The target is a reverse transcriptase RNase H-like domain-containing protein from Sesamum.

Target sequence: MKSYLMKPPVLVAPIHGRHLILYVAAQESSVGILLAQKNDEGKENSVYYLSRTMTPNELKYSPIEKLCLALIFAIQKLKHYFQSHSIHLVSKANPLKYVMTKPILLDRLARWYLQLQ

Starting binder sequence: SDEDIEEAVLMYLASVLAKLLTGNPKVSVVFEEEEEEEEDEELEERIEKLFDKLLKKMIKIIKRVLGQ

Modelled complex:
């Protein structure tokens, strides 16, 4: 993934009806996004790639805030992909599986949604 | 590690944000590791606290980016 951000990948048109895989990366001064999709042979083809440099204010963000910025950037720039395909965001390792089934977290998400309106 | 947990919570929150902003319910997080250490009640409490902390950070960043 990191090498994709340093070298422009050859892009392939996405296969309709098949999910896309979203990778995000935040570095010290830049954010990058890569949409990929597995073909029939299981190879990941690059569908879309974009990166940008951070503003001076964004350079001061903590590492987790920079990752948050990358995720927001992805949602904004890839909106039509999000609206037309299933999207899988990739995370390394995670015990969150247990927590995602808890009703109290769903209630908090609903309150968050109302605040964004 | 703590950083891995924090990143995972953020990715989950981002998936919910994407569903809300785009209207697409088919956004999910895919995890590379097997499930495991699991029944840990201390971990659950830490994740809930991280959830609130990261949610507040996301809201601030969204407001600054969108509000300019």
């Amino acid at each position: 993934m990191k090498s994709y951000l340093m070298k422009p990948p050859v892009l392939v048109a996405p296969i309709h009806g098949r999910h896309l895989i979203l990778y995000v990366a935040a570095q010290e001064s830049s954010v990058g996004i890569l949409l990929a999709q597995k073909n029939d042979e299981g190879k990941e083809n690059s569908v879309y790639y974009l990166s940008r440099t951070m503003t001076p204010n964004e350079l001061k963000y903590s590492p987790i805030e920079k990752l948050c910025l990358a995720l927001i950037f992805a949602i904004q720039k890839l909106k039509h992909y999000f609206q037309s395909h299933s999207i899988h965001l990739v995370s390394k390792a995670n015990p969150l599986k247990y927590v995602m089934t808890k009703p109290i977290l769903l209630d908090r998400l609903a309150r968050w949604y109302l605040q964004l309106q | 590690s703590d950083e891995d947990i924090e990143e995972a919570v953020l990715m989950y929150l981002a998936s919910v944000l994407a569903k809300l902003l785009t209207g697409n319910p088919k956004v999910s997080v895919v995890f590379e590791e097997e499930e495991e250490e699991e029944e840990d009640e201390e971990l659950e409490e830490r994740i809930e606290k991280l959830f609130d902390k990261l949610l507040k950070k996301m809201i601030k960043i969204i407001k600054r980016v969108l509000g300019q």

All structures and binding effects described here are predicted by computation, and none comes from an experiment.

Step 1 makes the binder swaps L17I and V27L. L17, in helix 1, touches target I75 and W112, while V27, in the strand, touches target F82 and I87. Computed binding goes down, and the starting design remains the template. L27 additionally reaches target L89, but I17 loses I75, and binder M11, L21 and T22 also lose hydrophobic contacts. Either swap may unsettle helix 1.

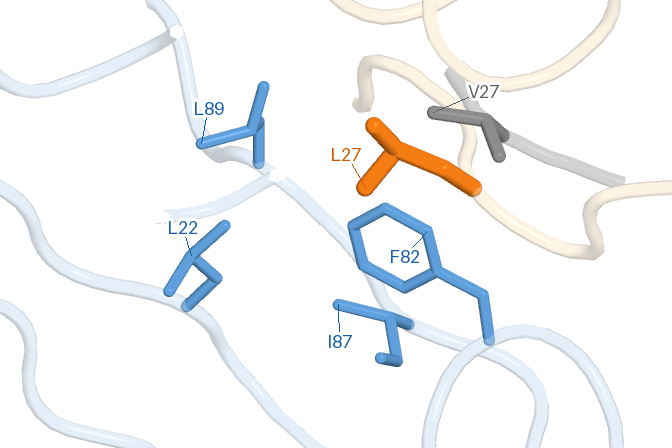
V27L near target F82, I87 and L89, with the old side chain gray, the new one orange and target residues blue. Each close-up shows one of several predicted models, with close polar atoms joined by dashes; the text goes by what most predictions agree on, which may be fewer bonds.

Step 2 tries F31Q and E33D. The strand's F31 rests against target S91 and N94, and the loop's E33 shares a backbone hydrogen bond with target K92. The calculation is indifferent, so the template stays. Q31 contacts target A93 and N94, while D33 only grazes K92. Neither the ring nor that bond appears essential.

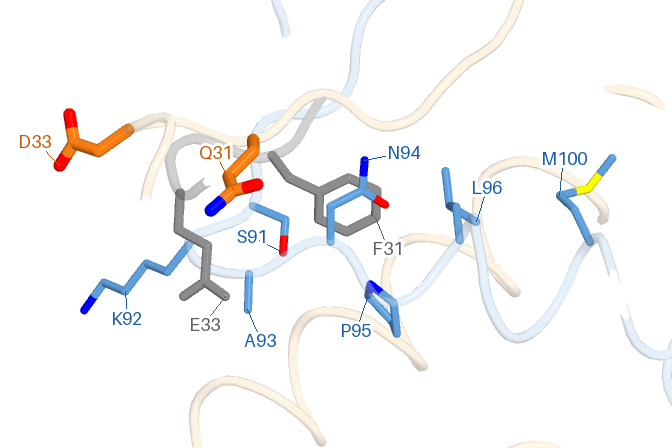
F31Q and E33D beside target S91, K92, A93 and N94.

Step 3 combines F31Y, at the same site, with K26N. Loop residue K26 touches target S86 and pairs through its backbone with target I87. The pair is predicted to be harmless but is not adopted. Y31 adds target A93, and N26 preserves the lysine's contacts, plausibly because backbone pairing needs no particular side chain.

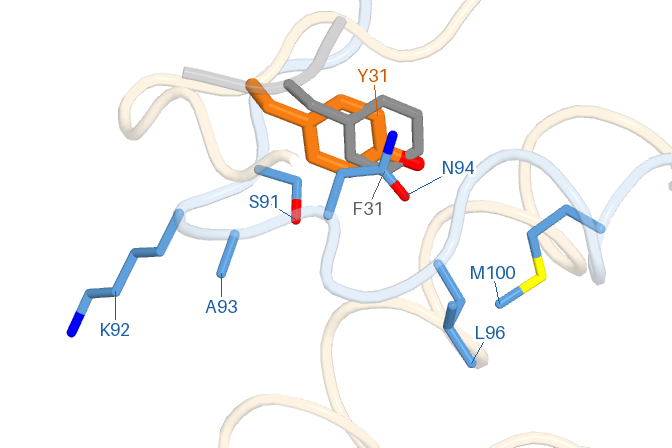
F31Y beside target S91, A93 and N94.

Step 4 introduces A18S and E44D. A18, in helix 1, faces target I75 and F82; E44, in helix 2, hydrogen-bonds to target Y98 and forms a salt bridge with target K102. These swaps are expected to hurt and are dropped. Both new residues keep their partners, although binder V16 loses target W112. A serine hydroxyl may suit the hydrophobic patch poorly, but its effect is not isolated.

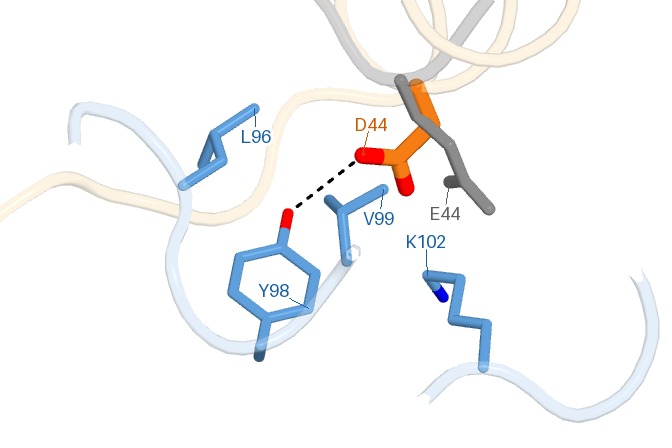
E44D near target Y98 and K102.

In step 5, L43D and I47V alter helix 2, where L43 touches target P95 and I47 touches target L96 and V99. Computed binding holds level, and the template is unchanged. D43 has no lasting partner, and V47 shifts to target Y98, suggesting some latitude here.

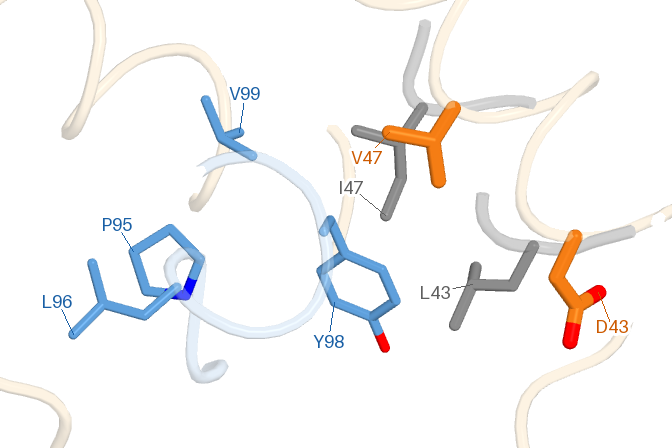
L43D and I47V near target P95, L96, Y98 and V99.

Step 6 pairs V27M, next to target F82 and I87, with I47D, next to target L96 and V99. The modelled interface deteriorates sharply, and both are discarded. The binder can no longer be placed reliably, so its contacts are unknown. A charge among hydrophobic residues is a plausible cause, as is crowding by the longer methionine.

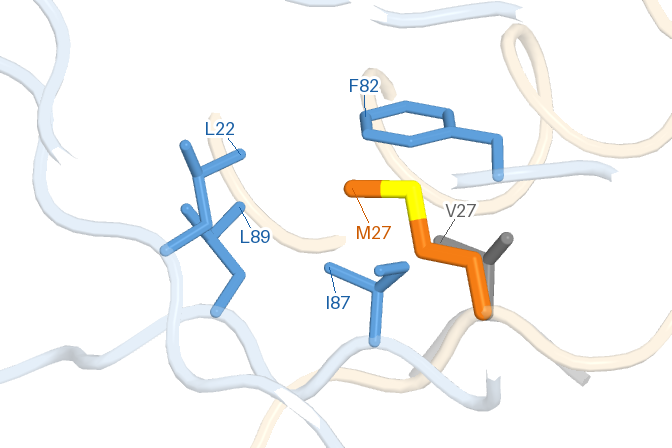
V27M with target F82, I87 and L89.

Step 7 applies F31M and E33N to the residues that meet target S91, N94 and K92. The calculation shows no real preference, leaving the template in place. M31 retains only N94 and N33 has no steady contact, again suggesting permissive positions.

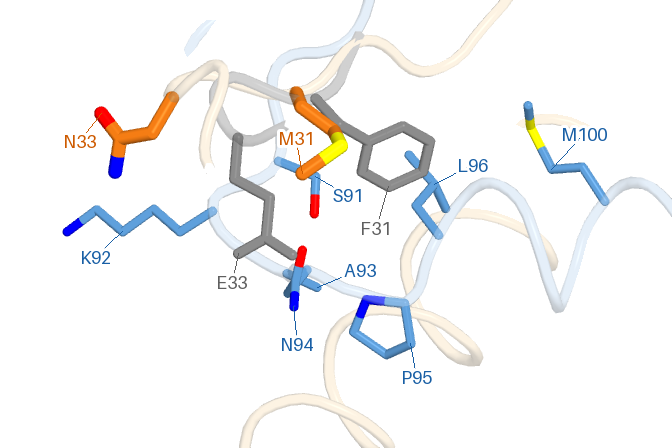
F31M and E33N alongside target S91, K92 and N94.

Step 8 joins K26N, beside target S86 and I87, to E35I, whose loop glutamate only brushes target K97. Computed binding goes up, and this design becomes the template. N26 keeps the same partners, I35 lies against target A93, and binder V30 gains target V90. The new nonpolar contact at position 35 is the likelier cause, since K26N brought no gain in step 3, though neither swap is tested alone.

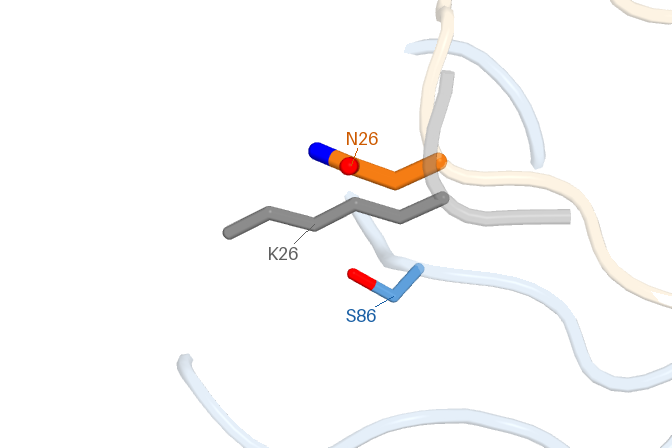
K26N next to target S86.

Step 9 makes D4E and E37K. D4, in helix 1, is marginally in reach of target P95, and the loop's E37 rests on it. The pair is disfavored by the calculation and set aside. E4 skims target K92 to N94, K37 nearly leaves P95, and binder E32 and E33 lose their backbone bonds to K92. A positive charge near target K92 and K97 may displace the loop, though D4E could contribute.

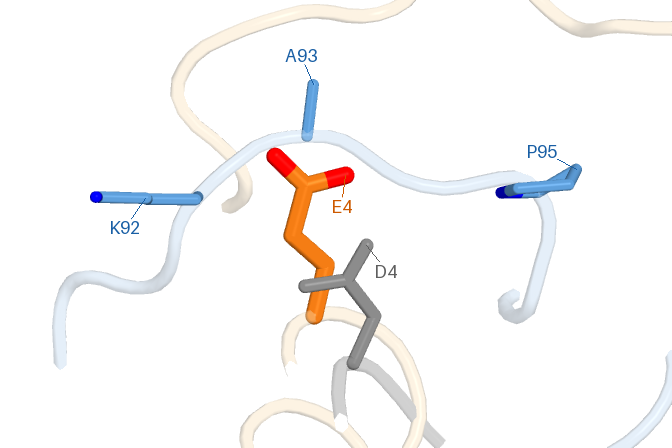
D4E near target K92, A93 and P95.

Step 10 tests E32R and I35W in the loop. E32 touches target V90 and K92 and bonds through its backbone to target S91 and K92; I35 touches target A93. The predicted effect is neutral, and neither is kept. R32 preserves every contact despite the charge reversal, consistent with a mainly backbone role. W35 spreads over target A93 to P95 without evident benefit.

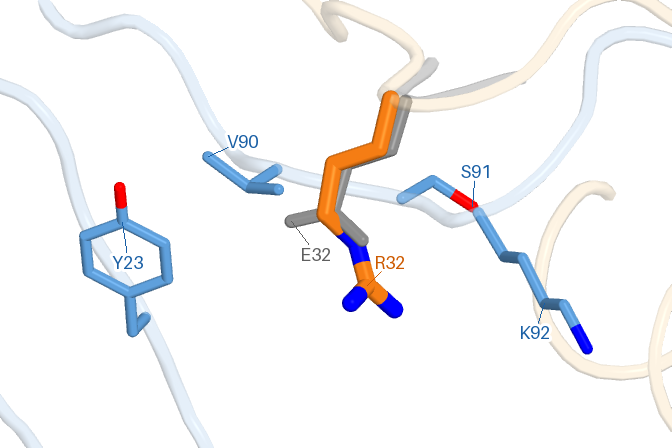
E32R with target V90, S91 and K92.

Step 11 removes negative charges through E37Q and E48Q. E37 touches target P95, and E48, in helix 2, forms a salt bridge with target R108. Computed binding scarcely moves, so the template stands. Q37 stays on P95, while Q48 makes only faint contact with target I104, L105 and R108. That salt bridge seems dispensable.

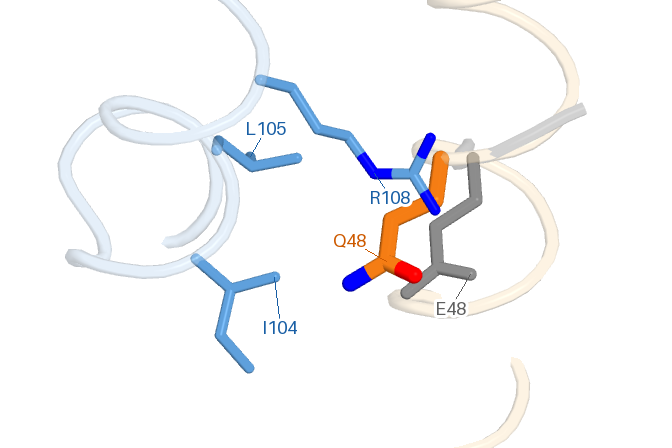
E48Q near target I104, L105 and R108.

Step 12 introduces L21Y and R64Y. L21, in helix 1, touches target I75, and R64, in helix 2, hydrogen-bonds to target Y61. The modelled interface improves, and both enter the template. Y21 keeps I75 and adds target K79; Y64 lies against target E58 and hydrogen-bonds to it and to target T55. Either ring may help by covering more surface at the rim.

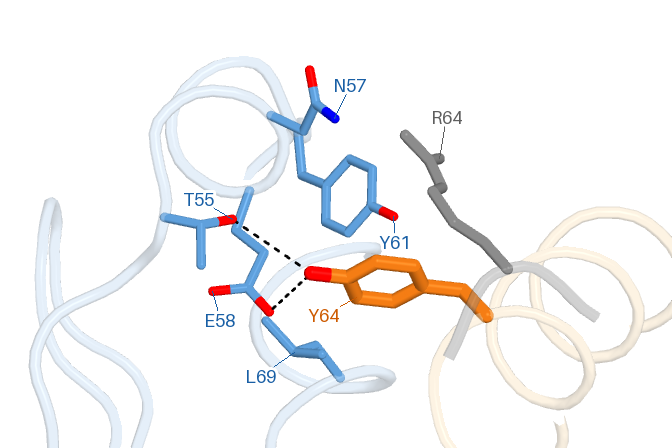
R64Y among target T55, E58 and Y61.

Step 13 tries V16Q and M58F. V16, in helix 1, contacts target L109, and M58, in helix 2, contacts target C68 and W112. They are predicted to neither help nor hurt, and are left out. Q16 still meets L109, while F58 keeps C68 and trades W112 for target I72, perhaps an even exchange of hydrophobic surface.

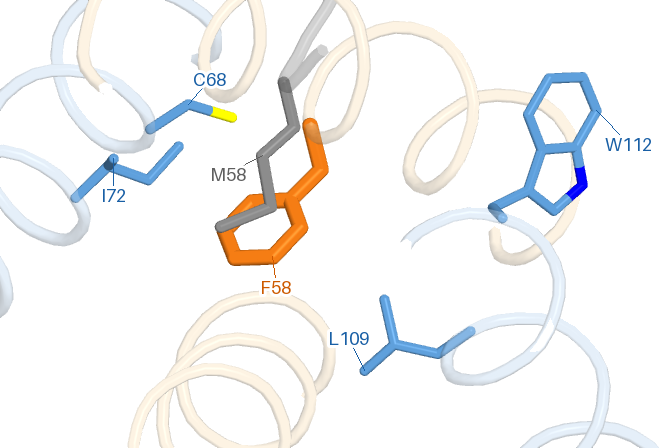
M58F among target C68, I72 and W112.

Step 14 places K60R and V65P in helix 2, where K60 hardly reaches target E65 and V65 touches target I72. The combination is predicted to be harmful and is rejected. R60 gains a salt bridge to E65, but P65 has no stable contact, binder Y64 loses its hydrogen bonds, and binder M58 leaves target W112. Proline, lacking a backbone NH, probably distorts the helix end.

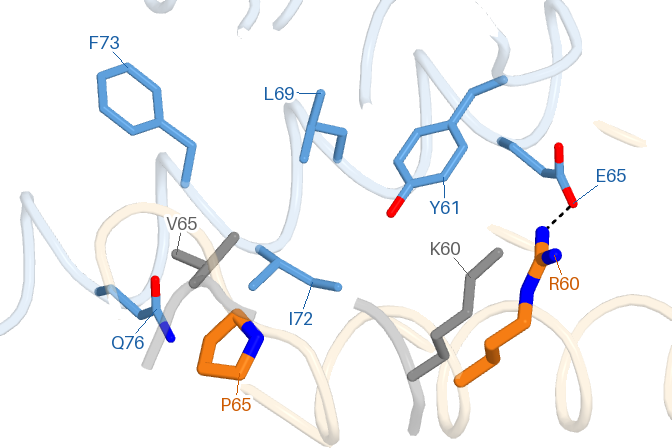
K60R and V65P near target E65, I72 and Q76.

Step 15 makes Y21F and F31V. Y21 touches target I75 and K79, and F31 now touches target S91, A93 and N94. Computed binding is essentially unchanged, and the template persists. F21 loses K79 and V31 loses S91, so neither contact, nor the tyrosine hydroxyl, appears necessary.

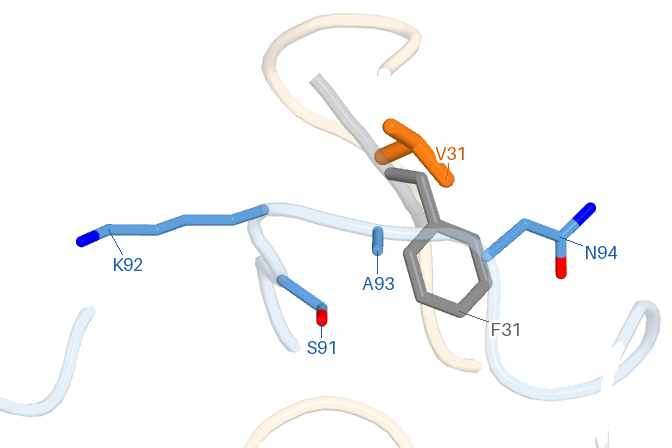
F31V beside target S91, A93 and N94.

Step 16 alters the strand with V30F and F31N. V30 touches target H88 and V90 and pairs with the backbone of target L89 and S91; F31 lies as before. The calculation rates this about equal to the template, which is retained. F30 loses the side-chain contacts but keeps the pairing, and N31 meets target A93 and N94. Backbone bonds seem to matter most here.

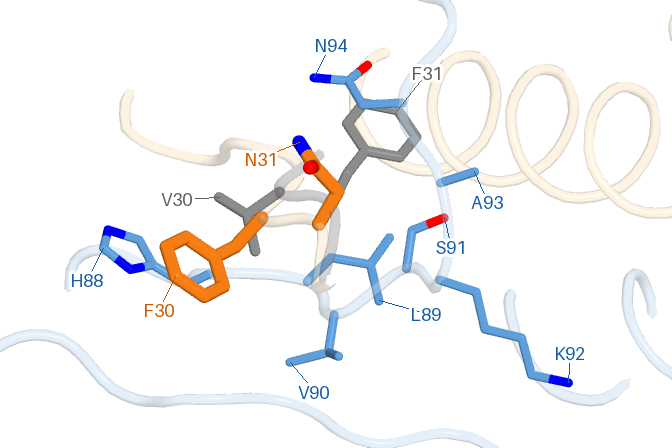
V30F and F31N along target residues H88 to N94.

Step 17 combines L20A and I47V. L20, in helix 1, touches target Y113, and I47 touches target L96 and V99. The pair is favored by the calculation and carried forward. A20 contacts target Y113 and L116, and V47 contacts target L96 and L105. Binder V16 gains Y113, and binder L13 gains a backbone hydrogen bond involving target W112. Alanine may let helix 1 settle closer, although I47V, part of a neutral pair in step 5, may also contribute.

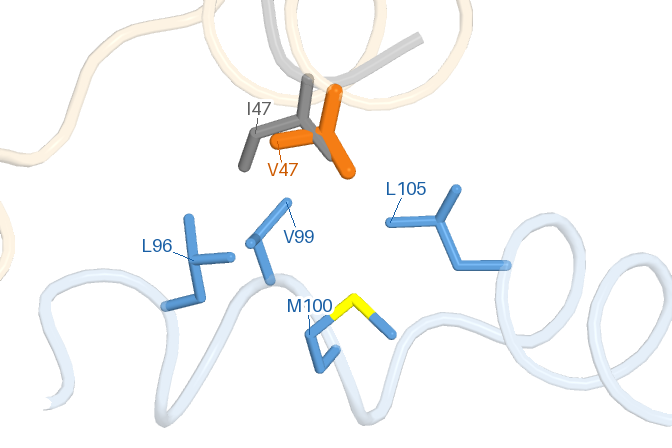
I47V among target L96, V99 and L105.

The best design carries L20A, L21Y, K26N, E35I, I47V and R64Y. It is predicted to bind far better than the starting design, with a confidently modelled interface.

Final binder sequence: SDEDIEEAVLMYLASVLAKAYTGNPNVSVVFEEEIEEEEDEELEERVEKLFDKLLKKMIKIIKYVLGQ

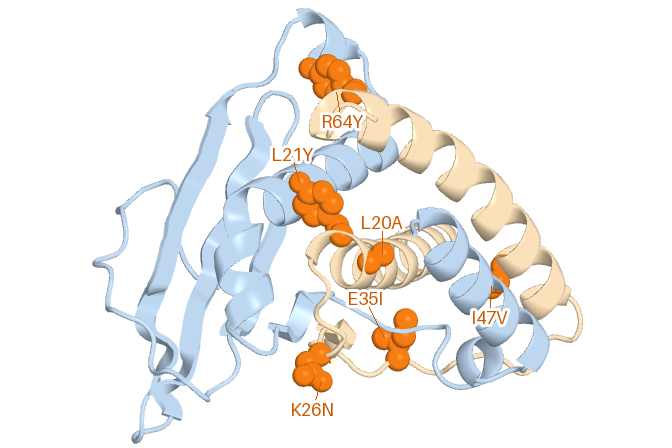
The final complex, with the target pale blue, the binder pale orange and side chains differing from the start as orange spheres.

The predictions favor a binder whose helices cover the target's hydrophobic face while a strand pairs with target I87 to S91. In helix 1, nonpolar L10, M11, A14, L17 and A18 cover target L71, I75 and F82. In helix 2, F51, L55, M58, I61 and I62 cover target C68, I72, L109 and W112, and D52 and K57 form salt bridges with target R108 and E65. Many of these positions are never varied, so their importance is inferred from contacts.

The favored pairs of swaps point to a small residue at binder position 20, aromatics at 21 and 64, and nonpolar side chains at 35 and 47. Positions 26 and 30 to 33 tolerate varied side chains. The predictions argue against isoleucine at 17, serine at 18, anything larger than valine at 27, lysine at 37, aspartate at 47 and proline at 65, although each is tested only alongside another swap.